Side-chain edits to a nanobody against a Stork_head domain-containing protein

The starting design was a nanobody (VHH) positioned against a helix and neighboring loops and strands of a Stork_head domain-containing protein from Cyclophyllidea. All structures were models, and effects on binding were predicted from their interfaces without being measured. Residues are numbered sequentially along each chain, not by an antibody convention.

Target: MRLEEVIFQVICQVNMLEPTCSESRLYGHLANIYAEMQSHLPPRQSVYAAISALIKSGLIYYCGKSQQSHSELVVNDIEG

Starting nanobody: QVQLQESGGGLVQAGGSLRLSCAASGRTSSISEVGWFRQAPGTEREFVAAIFWRSGRSYYADSVKGRFTISIDKAKNTVYLQMNSLKPEDTAVYYCAANARDDYGEPKNYWGQGTQVTVSS

Predicted complex (target, then binder):
Amino acid sequence: MRLEEVIFQVICQVNMLEPTCSESRLYGHLANIYAEMQSHLPPRQSVYAAISALIKSGLIYYCGKSQQSHSELVVNDIEG
Amino acid sequence: QVQLQESGGGLVQAGGSLRLSCAASGRTSSISEVGWFRQAPGTEREFVAAIFWRSGRSYYADSVKGRFTISIDKAKNTVYLQMNSLKPEDTAVYYCAANARDDYGEPKNYWGQGTQVTVSS
Repeated sequence: MRLEEVIFQVICQVNMLEPTCSESRLYGHLANIYAEMQSHLPPRQSVYAAISALIKSGLIYYCGKSQQSHSELVVNDIEG
Repeated sequence: QVQLQESGGGLVQAGGSLRLSCAASGRTSSISEVGWFRQAPGTEREFVAAIFWRSGRSYYADSVKGRFTISIDKAKNTVYLQMNSLKPEDTAVYYCAANARDDYGEPKNYWGQGTQVTVSS
């Protein structure tokens, strides 16, 4: 599964329990997933690139009223 | 503000089927995703399945893949969980949950009160 797909699924699942998903929440879940696959966690650069791609495609967005809240990720339900 | 009401729980023999319903009311146009969690006594709440309100895309916990199907009837503002091939370990209170935006566009989580599912051996 592509890194973008893994990240998207994590954010979706977190958002079912919490309004937003912090980067630390995301990384915690990624660490568990990759450990379970007996694989190394992807580099931070790759994770940030995947997050940027998801935002650009409109699948997720940053939530917050201030710039300090930009690390809180939320799934966006887009109808095609 | 969204209200969620579950129904359809009950007692069923192992191998049987049940369909749960989650009726949404209030600001249903603000819902992003709706799903199901379950909790057995003495355990943590466990994710079961979820569906995106507008697109209809769905995803499942590994423990229920191939046995459970989540679906949505937008005209009735209702989400269904079809549970087939039920096992005693599926016994739990099933909760409907939603991620939706409030009046200010802020994401919020909403929960139903739960419906009991009991699977006898």

The binder's Glu33, Phe37 and Ala50 surrounded target Met16, while its Phe37 and Trp111 covered target Leu17. CDR2 lay against target Phe8, Cys12, Gln13, Val75 and Asp77. CDR3 hydrogen-bonded to the target backbone at Asn15 and Glu18 and reached across to Tyr61. Each round edited the best design so far, called the template.

1. R101Y, in CDR3, was predicted to diminish binding. Arg101 had hydrogen-bonded to and packed against target Tyr61, whereas the tyrosine variant could not be placed reliably. A neutral, rigid ring may have been a poor substitute for arginine's flexible, charged side chain.

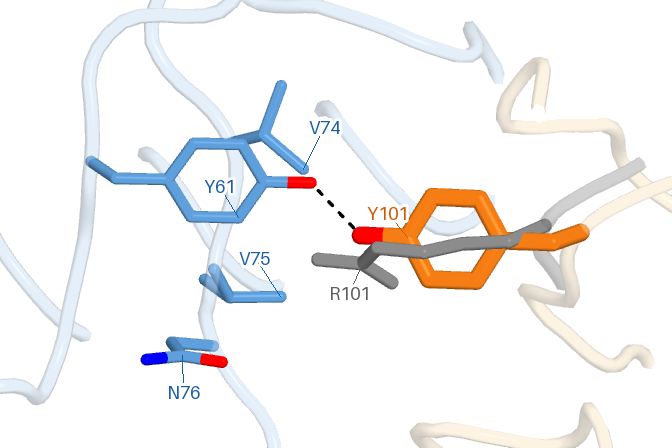
R101Y near target Tyr61, Val74, Val75 and Asn76, with the old side chain gray, the new one orange and target residues blue. Here and below, any dashes link polar atoms that lie close in one sampled model; the text follows the consensus of the predictions, so the two can differ.

2. A98F ranked worse. Ala98, in CDR3, had only grazed target Met16, and with phenylalanine the binding mode became uncertain. With so little contact to lose, the cause may have been crowding within the nanobody.

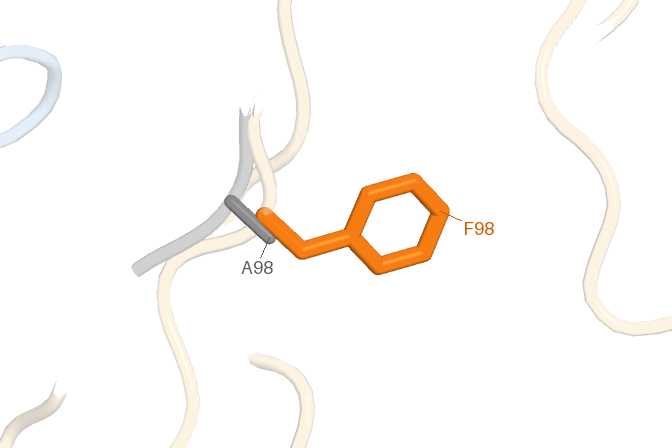
A98F laid onto the earlier design's pose, with no target residue close enough to draw.

3. The CDR2 edit Y59D was computed to be strongly unfavorable. Tyr59 had packed against target Cys12 and Gln13 and hydrogen-bonded to the Cys12 backbone. The variant had no dependable pose, perhaps because a short, charged aspartate could not cover this helical surface and was costly to bury.

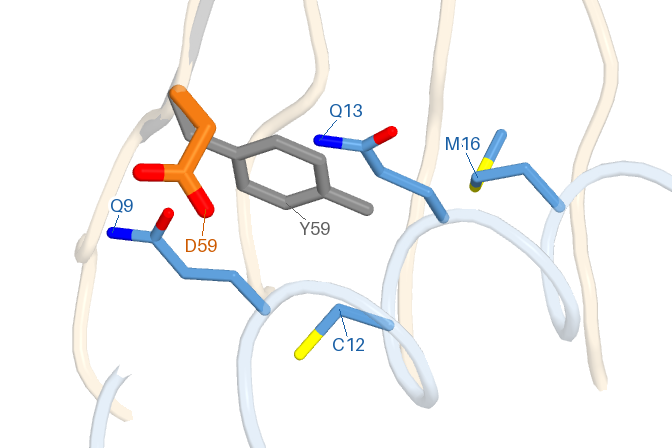
Y59D laid onto the earlier design's pose, beside target Gln9, Cys12, Gln13 and Met16.

4. R101V ranked worse than the template. The model gave no trustworthy arrangement to replace the one in which this CDR3 arginine met target Tyr61. Valine offers neither arginine's reach nor its hydrogen-bond donors, and either loss could have mattered.

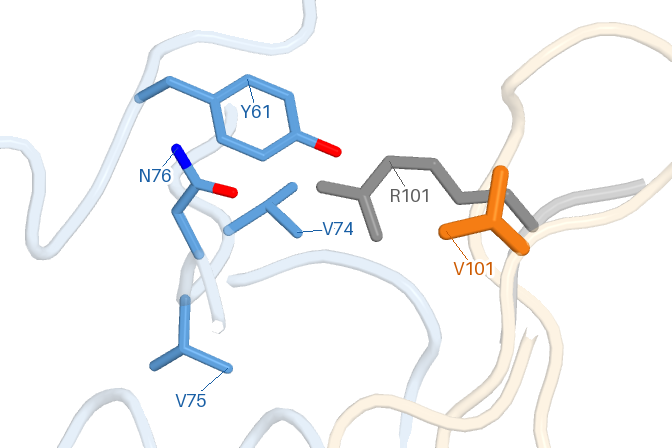
R101V with target Tyr61, Val74, Val75 and Asn76.

5. V34I, in CDR1, was predicted to boost binding, and the variant became the template. Isoleucine, like valine, only brushed target Met16, but neighboring binder Glu33 gained contact with target Cys12. The extra carbon may have improved internal packing and thereby adjusted the loop.

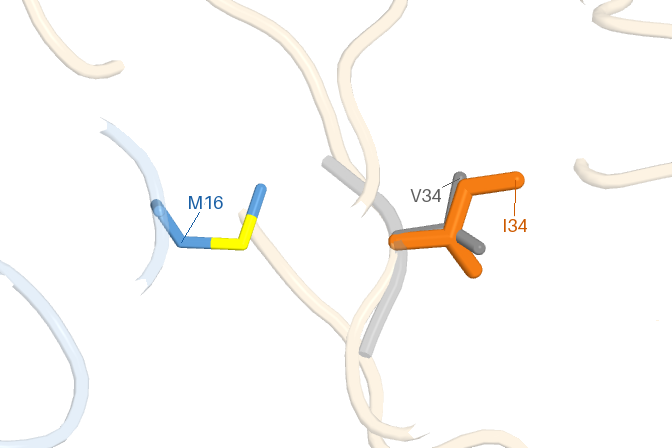
V34I beside target Met16.

6. R101E was computed to be unfavorable. The CDR3 glutamate made no persistent target contact, giving up arginine's hydrogen bond and packing with target Tyr61. Aromatic, aliphatic and acidic replacements had now all ranked worse, suggesting a preference for a long, positively charged donor.

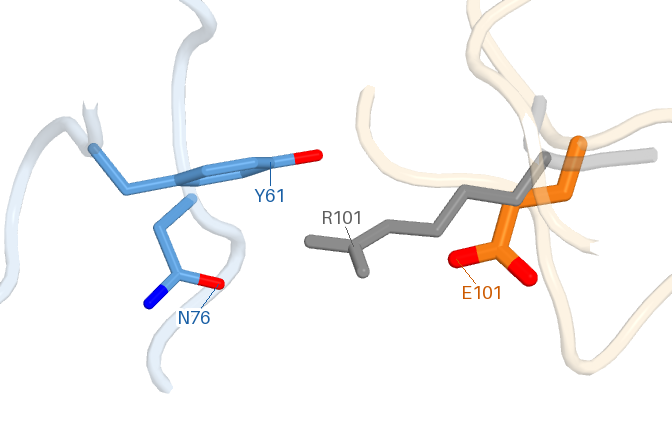
R101E with target Tyr61 and Asn76.

7. S32Y was predicted to diminish binding sharply. Ser32, in CDR1, had lain at the edge of contact with target Val75 and Asp77, and the tyrosine variant found no convincing pose. The space there may not have accommodated a broad, inflexible ring.

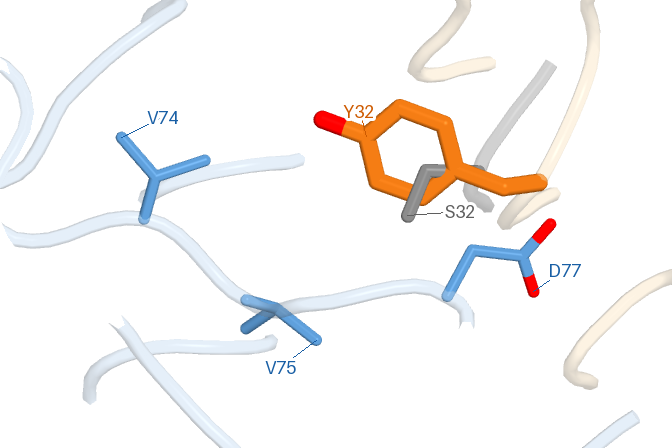
S32Y with target Val74, Val75 and Asp77.

8. Y59L ranked about level with the template, which was retained. In CDR2, leucine lost the hydrogen bond to the target Cys12 backbone and the contact with Gln13, but packed against Gln9 and Cys12. Binder Phe47 took up target Gln13, and binder Arg57 met target Phe8. Set beside Y59D, this suggested that nonpolar coverage mattered more than the hydrogen bond.

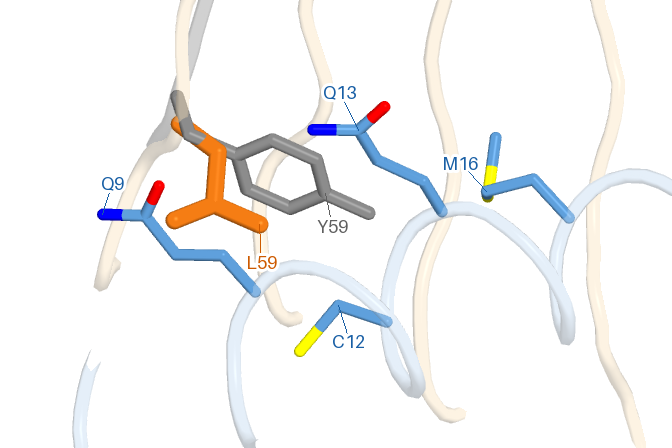
Y59L with target Gln9, Cys12, Gln13 and Met16.

9. E33R, in CDR1, ranked far worse. Glu33 had nestled against target Cys12, Met16 and Val75, while the arginine variant could not be docked with confidence. A longer side chain bearing a positive charge probably fitted poorly into this largely nonpolar site.

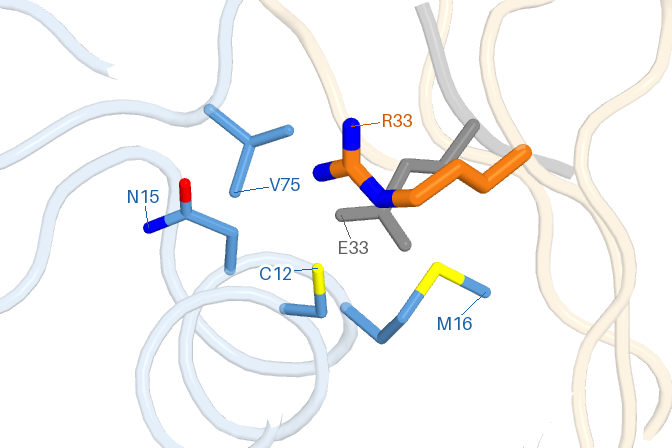
E33R with target Cys12, Asn15, Met16 and Val75.

10. R57Y was computed to be unfavorable. Arg57, in CDR2, had scarcely reached target Phe8. Tyrosine instead packed against target Gly28 and Ala31, with the nanobody in a different pose, so these contacts were not additions to the existing interface.

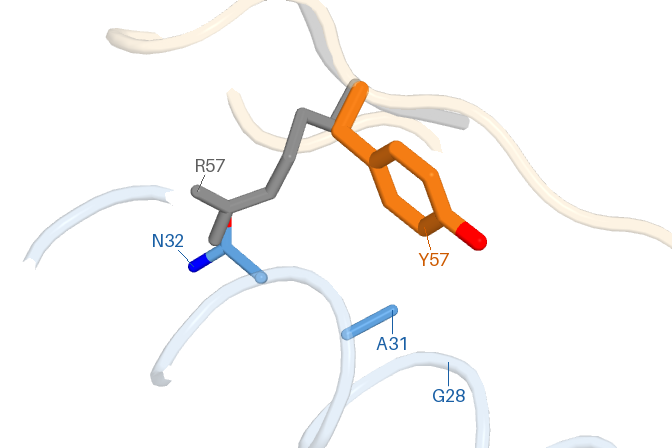
R57Y with the old binder laid onto the new pose, beside target Gly28, Ala31 and Asn32.

11. A97I, at the base of CDR3, was predicted to diminish binding. Isoleucine packed against target Met16, which alanine had hardly reached. Binder Phe47 also gained contact with target Gln13, and binder Asn109 a hydrogen bond to the target Met16 backbone. These gains did not explain the outcome.

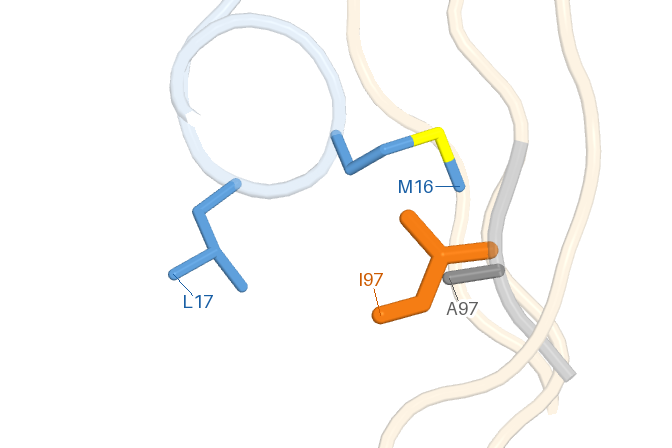
A97I with target Met16 and Leu17.

12. N109V ranked far worse. Asn109, in CDR3, had hydrogen-bonded to the target backbone at Asn15 and Glu18 and packed against Glu18 and Pro19. Valine's side chain cannot form such bonds, a likely reason the variant lacked a reliable pose.

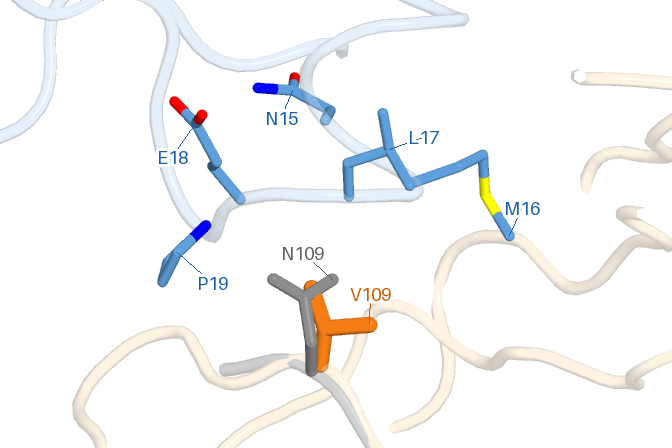
N109V with target Asn15, Met16, Leu17, Glu18 and Pro19.

13. N99T, also in CDR3, was computed to be strongly unfavorable. Asn99 had packed against target Asn15 and hydrogen-bonded to the backbone of Asn15 and Pro19; with threonine, the placement was uncertain. Threonine is polar too, but its shorter, branched side chain probably could not reproduce the amide's geometry.

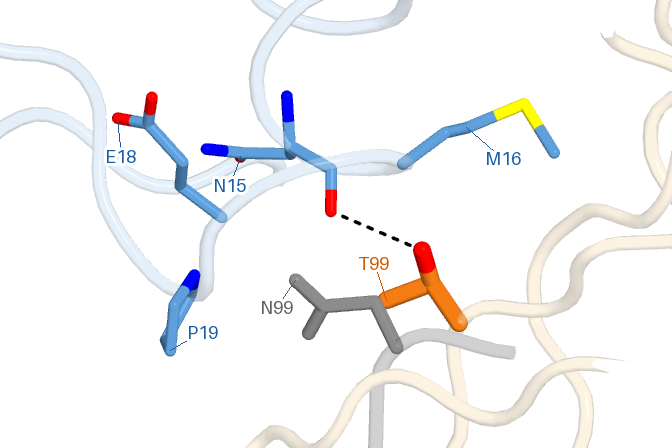
N99T with target Asn15, Met16, Glu18 and Pro19.

14. I34A ranked worse. Both side chains made only marginal contact with target Met16, so direct contacts did not account for the difference. The order of isoleucine, then valine, then alanine was consistent with nonpolar bulk supporting CDR1 from within.

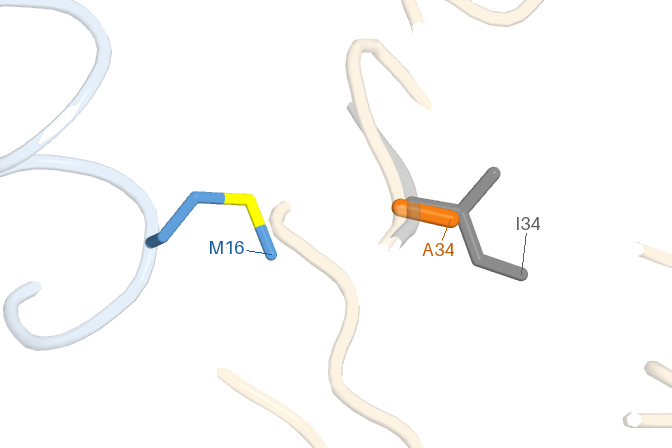
I34A beside target Met16.

15. S32K was predicted to boost binding and joined V34I in the template. Where serine had hardly engaged, the CDR1 lysine hydrogen-bonded to target Tyr61 and the Val75 backbone and packed against Val75 and Asp77. Binder Phe47 gained target Gln13, although binder Phe52 lost its packing with target Asp77 and Arg54 its backbone hydrogen bond there. Unlike tyrosine, a slender, flexible cation apparently suited this acidic neighborhood.

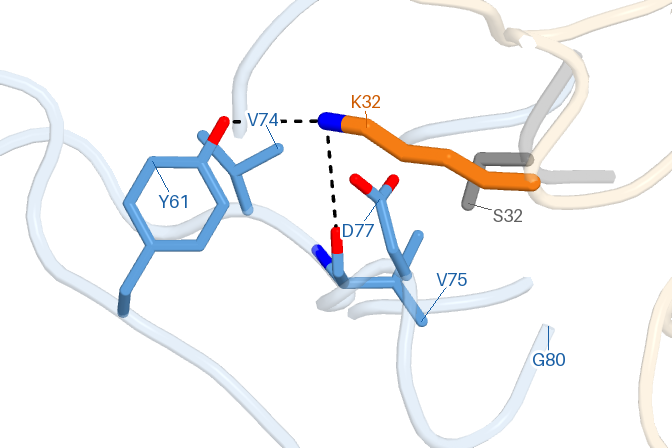
S32K with target Tyr61, Val74, Val75, Asp77 and Gly80.

16. E33Q was computed to be favorable and was carried forward. The CDR1 glutamine kept the packing against target Cys12 and Met16, left Val75, and added a hydrogen bond to the Cys12 backbone. A neutral amide can donate such a bond and is probably easier to bury than glutamate or arginine. Elsewhere, binder Ser55 formed a backbone-to-backbone hydrogen bond with target Ile78, while binder Arg54 and Asn99 packed against target Glu79 and Met16, respectively. Binder Lys32, Phe52 and Asn99 gave up their respective contacts with target Tyr61, Phe8 and the Pro19 backbone.

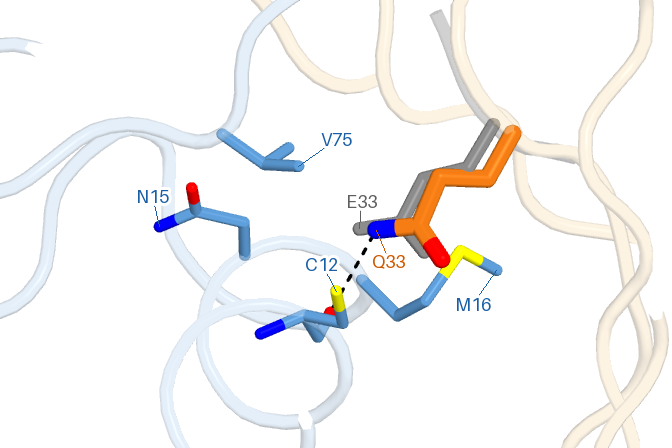
E33Q with target Cys12, Asn15, Met16 and Val75.

17. S55D, in CDR2, left predicted binding essentially unchanged and was not adopted. Aspartate still packed against target Ile78 but lost serine's backbone hydrogen bond there and its contact with Glu79. Binder Phe52 exchanged target Val75 for Phe8, which may have compensated.

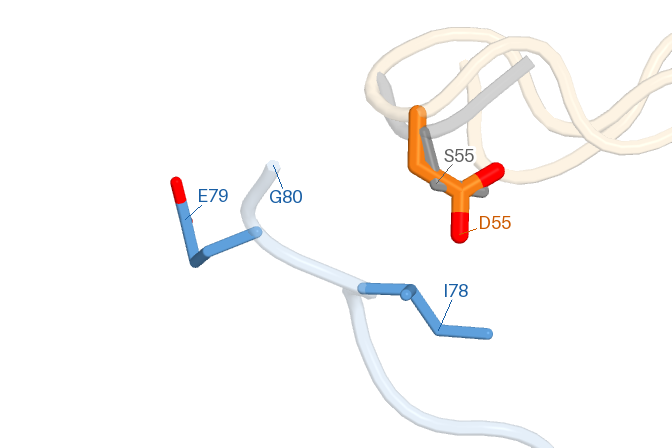
S55D with target Ile78, Glu79 and Gly80.

18. R57Q was computed to be neutral, so the template stood. The CDR2 arginine had only skimmed target Phe8, and glutamine made no lasting contact. The position seemed to contribute little directly, although R57Y had shown that it did not tolerate every replacement.

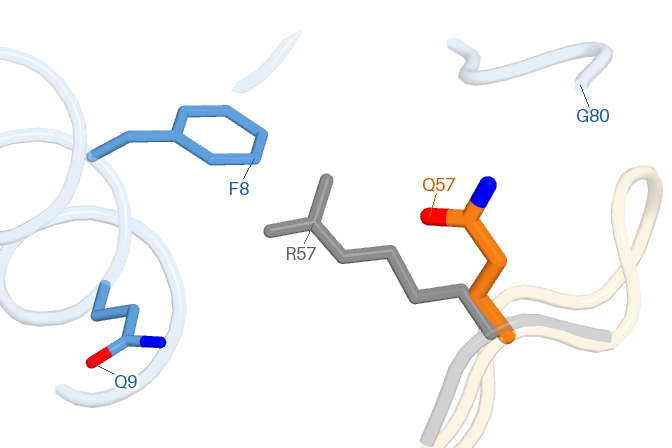
R57Q with target Phe8, Gln9 and Gly80.

The best design carried S32K/E33Q/V34I, all in CDR1. It ranked far better than the start, and its interface was predicted with confidence.

Final nanobody: QVQLQESGGGLVQAGGSLRLSCAASGRTSSIKQIGWFRQAPGTEREFVAAIFWRSGRSYYADSVKGRFTISIDKAKNTVYLQMNSLKPEDTAVYYCAANARDDYGEPKNYWGQGTQVTVSS

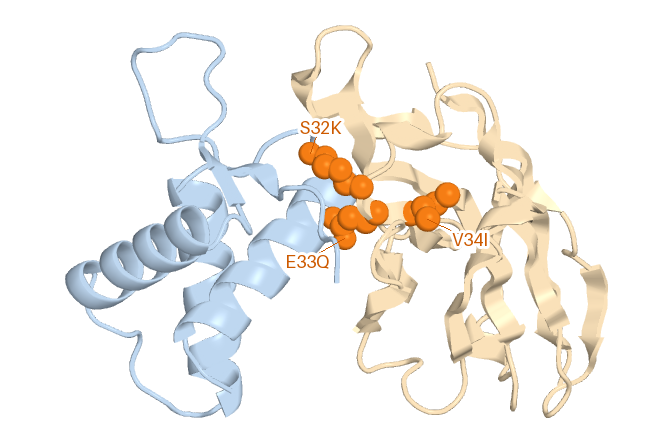
The final complex, with the target pale blue, the binder pale orange and side chains that differ from the start as orange spheres.

The predictions favored a nonpolar center with well-placed hydrogen-bond donors. Binder Phe37, Ala50 and Trp111 covered target Met16 and Leu17, and Phe52 covered target Cys12, Val75 and Ile78, although these binder positions were never varied. The target backbone at Cys12 and from Asn15 to Leu17 was best served by amides at binder positions 33, 99 and 109. Position 59 accepted tyrosine or leucine against the helix, and position 34 preferred isoleucine to smaller residues. Flexible cations suited the target's acidic loop: in the final model, binder Lys32 lay against Asp77, Arg101 formed a salt bridge with Asp77, and Arg54 formed one with Glu79.

The predictions argued against charge at binder position 33, aspartate at 59, tyrosine at 32 or 57, added bulk at 97 or 98, and each replacement tried for Asn99, Arg101 and Asn109.